# Editing a nanobody against the tRNA-binding domain of phenylalanine–tRNA ligase

The target is the tRNA-binding domain of the *Lactiplantibacillus plantarum* phenylalanine–tRNA ligase beta subunit.

Target sequence: SEGLKKVVVGHVLTCEPHPDSDHLHVCQVDVGESEPLQIVCGAPNVAAGEKVIVALPNSWIGGHTKIKKSKMRGVPSNGMLCALDELGFDEKLVPKEVADGIFILPDDATPGDPVF

Starting nanobody, numbered sequentially: QVQLQESGGGLVQAGGSLRLSCTTSGFTFSTYYMSWFRQAPGEEREFVGAINRSGTGADYADSVKGRFTISRDNAKNTFYLQMNSLKTEDTAVYYCAKGLGFFISEDPEQYAYWGQGTQVTVSS

Modelled complex:
Amino acid sequence: SEGLKKVVVGHVLTCEPHPDSDHLHVCQVDVGESEPLQIVCGAPNVAAGEKVIVALPNSWIGGHTKIKKSKMRGVPSNGMLCALDELGFDEKLVPKEVADGIFILPDDATPGDPVF
Amino acid sequence: QVQLQESGGGLVQAGGSLRLSCTTSGFTFSTYYMSWFRQAPGEEREFVGAINRSGTGADYADSVKGRFTISRDNAKNTFYLQMNSLKTEDTAVYYCAKGLGFFISEDPEQYAYWGQGTQVTVSS
């Protein structure tokens, strides 16, 4: 559907600690657009250089949640970096070693490509 | 099916304390960020705080920082809101909500699964 077209490959360009949180990071993420998107992420495995799954604003996640632009503790976030279970995969089928963080795509994934 | 049930609400005098619980089922609790919201009469639902998957980090609305503490027990599929130094302004129905993994939002429209709520009334 239209909402799934807004789930795309991203490339984390920078990943810095959030100024007001000890567990959040503020990331600049290339999604194939002229400017990177700022996305706040709480995953323990987020880092600069990674290829990631990005739910852009107005995407639908898990069939029931529309992702919107938001703020967390004063920092704008323009999307979500996704774990596999957030994308509607049966959590019983998600391998345990990939369930503890956001999903990391192969290095040859192209930012901006649809994931689905 | 995802189920969330709050408990522990009641009447307490200003300056007092309460501990709320949210017991969950129907999903793998340990893999989700969990949030507390509240709603006073005539108001919109308001973010109170959220806790990460492991319970090692939490974020709070400015109005409750230093007074409220969120914790979780993944073995019991339960997370908690410890409310200290309560004020009459804290009077509300408190709701727990199932988050998305690593996404944090203070907007209640970003949450699809809610408990039924528990009333907290703080008397002066």

All structures, and all verdicts on whether an edit helps binding, are computed rather than measured.

## Variant 1: E106D

E106D, in CDR3, is predicted to be neutral against the starting design, which remains the reference. Glu106 rests against target Met72. The shorter Asp106 instead forms a salt bridge with target Arg73 and hydrogen bonds to the backbone of Lys71 and Gly74. Hydrogen bonds lost elsewhere may offset these gains.

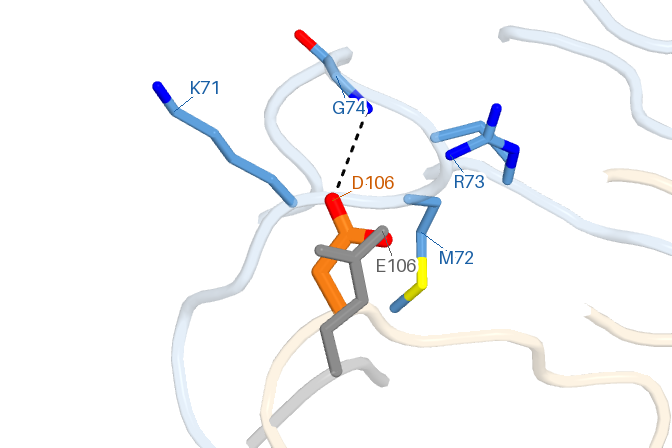
E106D, with the old side chain in gray, the new one in orange, and target Lys71, Met72, Arg73 and Gly74 in blue. Only one of the repeated predictions is pictured each time, with dashes for its possible hydrogen bonds; only those that persist from model to model count as bonds in the text.

## Variant 2: F102G

F102G, in CDR3, is computed to be unfavorable and is dropped. Phe102 lies against target Gly42, Ala43, Pro44, Asp100 and Gly101, while its backbone hydrogen-bonds to Gly42 and Glu86. The variant cannot be placed reliably, so its contacts are unknown. Glycine probably removes useful nonpolar surface and may also loosen the loop.

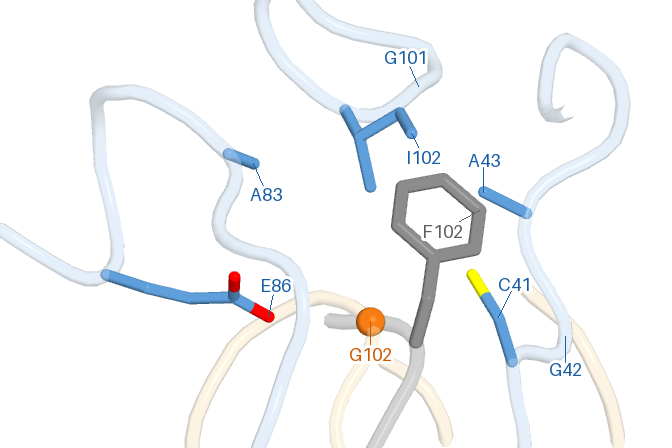
F102G beside target Gly42, Ala43, Glu86 and Gly101.

## Variant 3: L100D

With L100D, in CDR3, predicted binding is unchanged, and the reference stays. Leu100 touches target Thr65, Met80 and Glu86; Asp106 exchanges these contacts for a hydrogen bond to Thr65. Nearby, binder Phe102 leaves target Gly42 and binder Phe103 reaches it, suggesting that the loop adjusts to the edit.

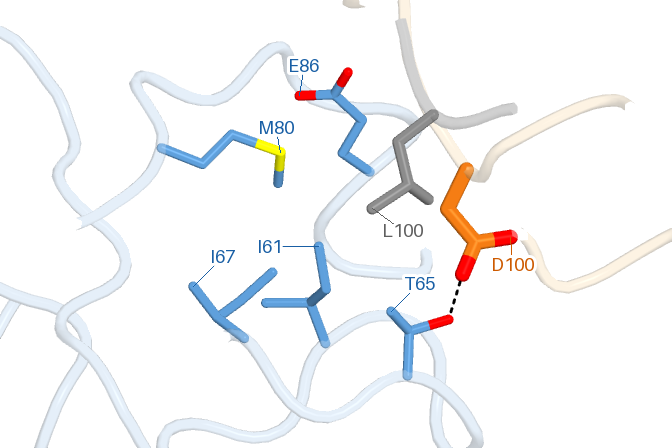
L100D near target Thr65, Met80 and Glu86.

## Variant 4: F103L

F103L, in CDR3, is predicted to be neutral and is not kept. Both phenylalanine and leucine meet target Met80, so this hydrophobic contact apparently does not require an aromatic ring.

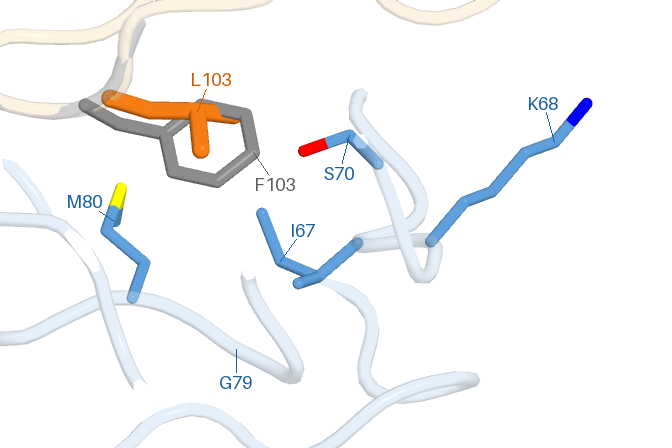
F103L with target Lys68, Ser70, Gly79 and Met80.

## Variant 5: E109Q

E109Q, in CDR3, leaves predicted binding unchanged and is set aside. The salt bridge from Glu109 to target Lys68 becomes a hydrogen bond from Gln109. A neutral polar partner seems to serve this lysine about as well as a charged one.

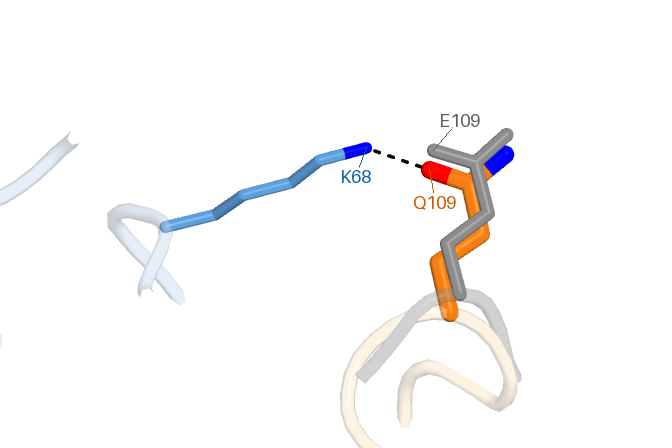
E109Q beside target Lys68.

## Variant 6: F103Y

F103Y, in CDR3, is predicted to be slightly beneficial and becomes the reference. Tyr103 keeps the contact with target Met80 and adds hydrogen bonds to target Ser70 and the Lys68 backbone. The small gain plausibly comes from its hydroxyl, which offers polar bonding that neither the phenylalanine nor the leucine side chain can.

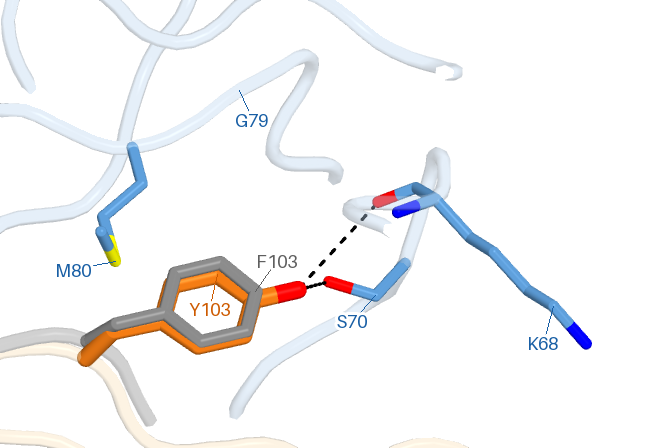
F103Y among target Lys68, Ser70, Gly79 and Met80.

## Variant 7: G57N

Adding G57N, in CDR2, is expected to give a weaker binder, so glycine stays. Gly57 only grazes target Asp22 and His23, whereas Asn57 presses against His23. Meanwhile, binder Asp59 loses its hydrogen bond to target Ser21 and replaces binder Asp62 as the salt-bridge partner of target Arg73. The added side chain may disturb its neighbors more than its own contact is worth.

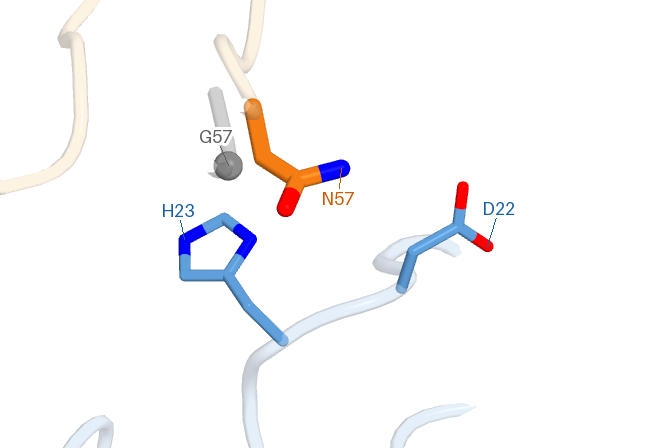
G57N next to target Asp22 and His23.

## Variant 8: L100Q

L100Q, in CDR3, is predicted to be deleterious and is discarded. Gln100 preserves leucine's contact with target Met80 and adds a hydrogen bond to Thr65. However, binder Arg53 loses its bond to the target Ala99 backbone, and binder Ile104 leaves target Leu24. Aspartate is tolerated here in the starting design, so these indirect losses are a likelier explanation than polarity alone.

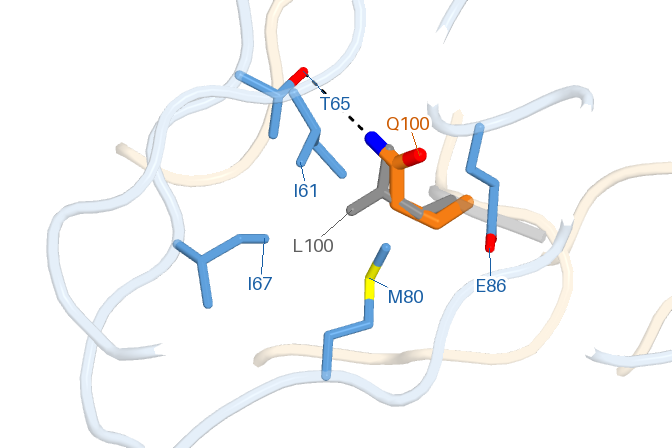
L100Q near target Thr65, Met80 and Glu86.

## Variant 9: D59Q

Predicted binding is reduced by D59Q, in CDR2, and the reference stands. Asp59 hydrogen-bonds to target Ser21 and His23 and lies against Arg73. No dependable structure emerges for the variant. Glutamine is longer and uncharged, so it may fit poorly where a short acid reaches polar partners beside a positive charge.

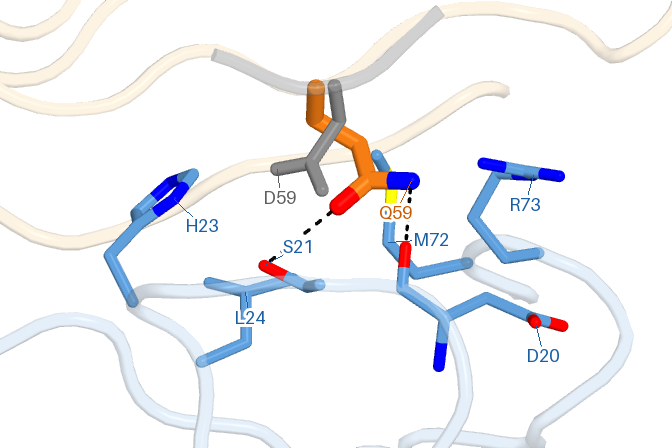
D59Q with target Ser21, His23 and Arg73.

## Variant 10: S105A

S105A, in CDR3, is computed to be neutral and is not carried forward. Ser105 only brushes target Ser70 and Met72, and Ala105 remains at the edge of Met72. The hydroxyl appears to contribute little in this reference.

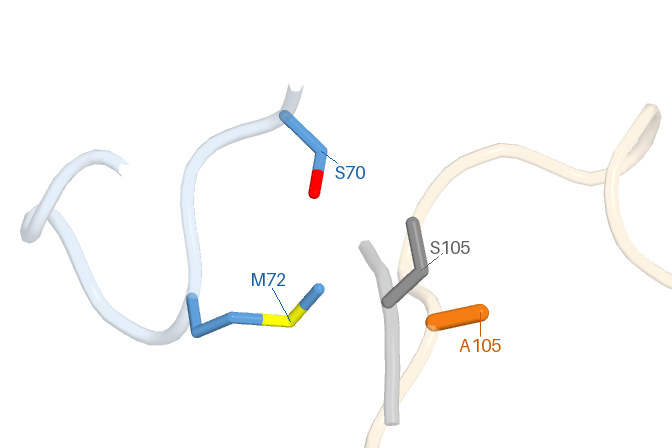
S105A near target Ser70 and Met72.

## Variant 11: N52I

N52I, in CDR2, is computed to be unfavorable and is dropped. Asn52 scarcely reaches target His23, while Ile52 makes fuller contact. New hydrogen bonds appear elsewhere, but binder Asp62 loses its salt bridge to target Arg73, and binder Phe102 loses contacts with target Ala83 and Glu86. As with G57N, pressing on His23 may shift the binder at a cost.

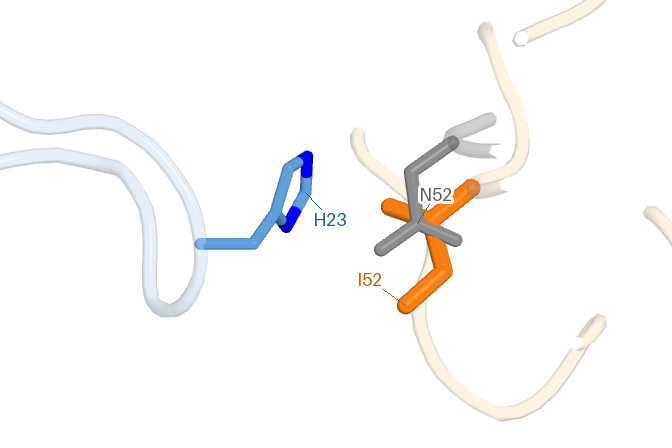
N52I beside target His23.

## Variant 12: G101A

With G101A, in CDR3, predicted binding is improved, and the reference becomes G101A+F103Y. Binder Ala101 retains glycine's backbone hydrogen bond to target Glu86 and now also nestles against that residue. Binder Tyr103 gains contacts with target Ser77 and Gly79. The methyl group may both fill a small space and steady the loop.

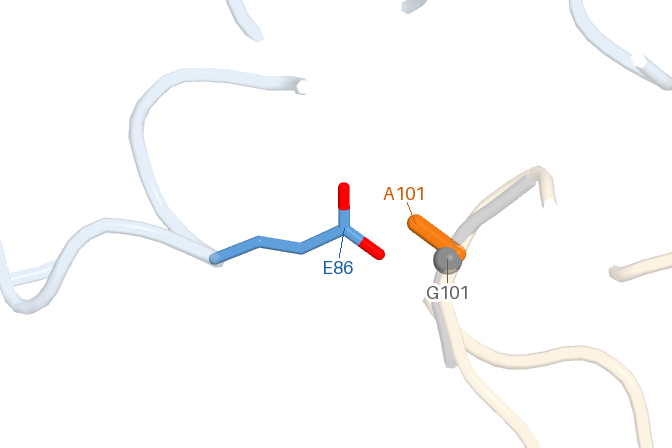
G101A beside target Glu86.

## Variant 13: I104P

I104P, in CDR3, is computed to be favorable and joins the reference. Proline touches the same target residues as isoleucine, Leu24 and Met72, so its own contacts do not explain the gain. Binder Tyr103 gives up its hydrogen bond to target Ser70 but gains one to the Gly79 backbone and reaches Met72. Proline restricts the backbone and may hold the loop in a suitable shape.

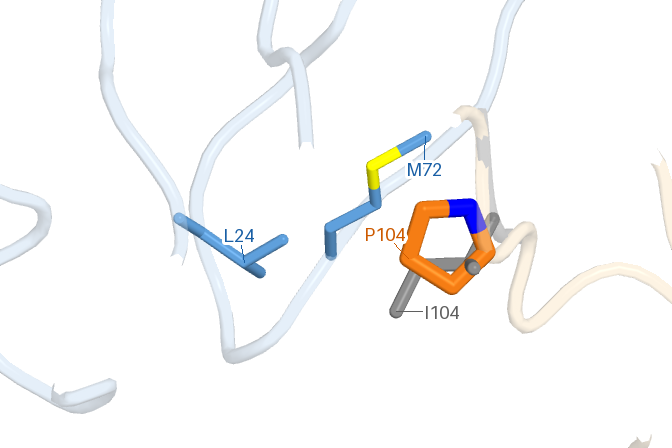
I104P with target Leu24 and Met72.

## Variant 14: F102A

The CDR3 variant F102A is expected to be a weaker binder, so phenylalanine stays. Ala102 keeps the backbone hydrogen bond to target Gly42 and the contacts with Gly42 and Ala43, but no longer reaches target Pro44, Ala83 or Gly101. Together with F102G, this suggests that the large side chain matters beyond the backbone bond.

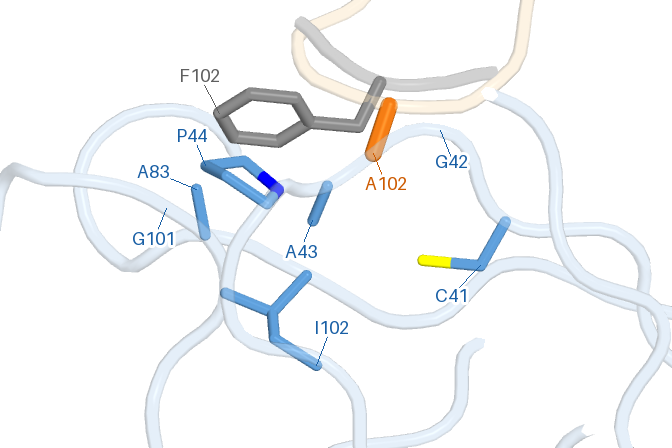
F102A among target Gly42, Ala43, Pro44, Ala83 and Gly101.

## Variant 15: D107S

D107S, in CDR3, is predicted to be neutral and is not adopted. Asp107 has only glancing contact with target Lys69 and Ser70, and Ser107 with Ser70 alone. Charge seems to matter little at this peripheral position.

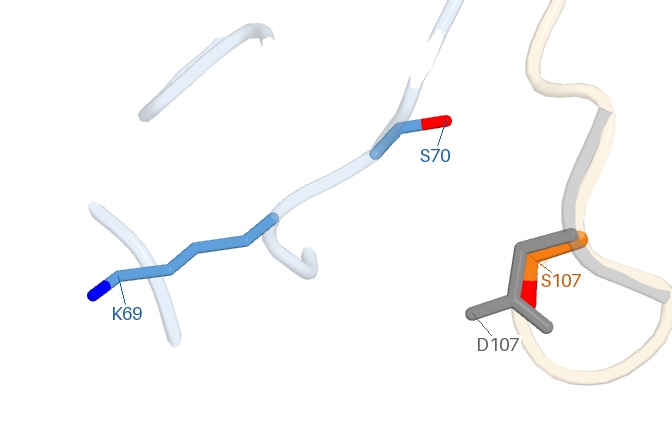
D107S near target Lys69 and Ser70.

## The final design: G101A+F103Y+I104P

The best design overall is G101A+F103Y+I104P. It is expected to be a far stronger binder than the starting nanobody, although confidence in its modelled interface is only moderate.

Final sequence: QVQLQESGGGLVQAGGSLRLSCTTSGFTFSTYYMSWFRQAPGEEREFVGAINRSGTGADYADSVKGRFTISRDNAKNTFYLQMNSLKTEDTAVYYCAKGLAFYPSEDPEQYAYWGQGTQVTVSS

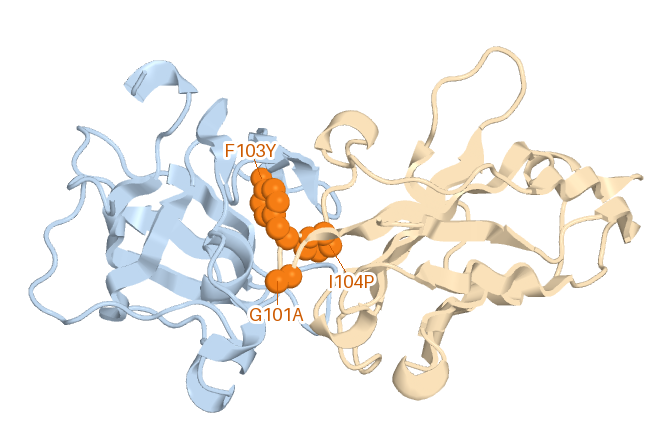
The final complex, with the target in pale blue, the binder in pale orange and the side chains of G101A+F103Y+I104P as orange spheres.

## What this target wants from a binder

The predictions favor an interface centered on binder positions 101 to 104 in CDR3. Alanine suits position 101, against target Glu86. Phenylalanine at 102 covers the target patch around Gly42, Pro44 and Ala83. Tyrosine is slightly preferred at 103, where it combines contact with target Met80 and hydrogen bonds to the target backbone. Proline at 104 meets target Leu24 and Met72 and probably stiffens the loop.

Around this core, the predictions favor aspartate at binder position 59, facing target Ser21, His23 and Arg73. Either glutamate or glutamine at 109 can partner target Lys68, and binder positions 105 to 107 tolerate the modest edits tried.

The edits to avoid, by these predictions, are shrinking binder Phe102 to alanine or glycine, placing glutamine at 59 or 100, and crowding target His23 with N52I or G57N. A new local contact can come with losses elsewhere, so each edit needs to be judged across the whole interface.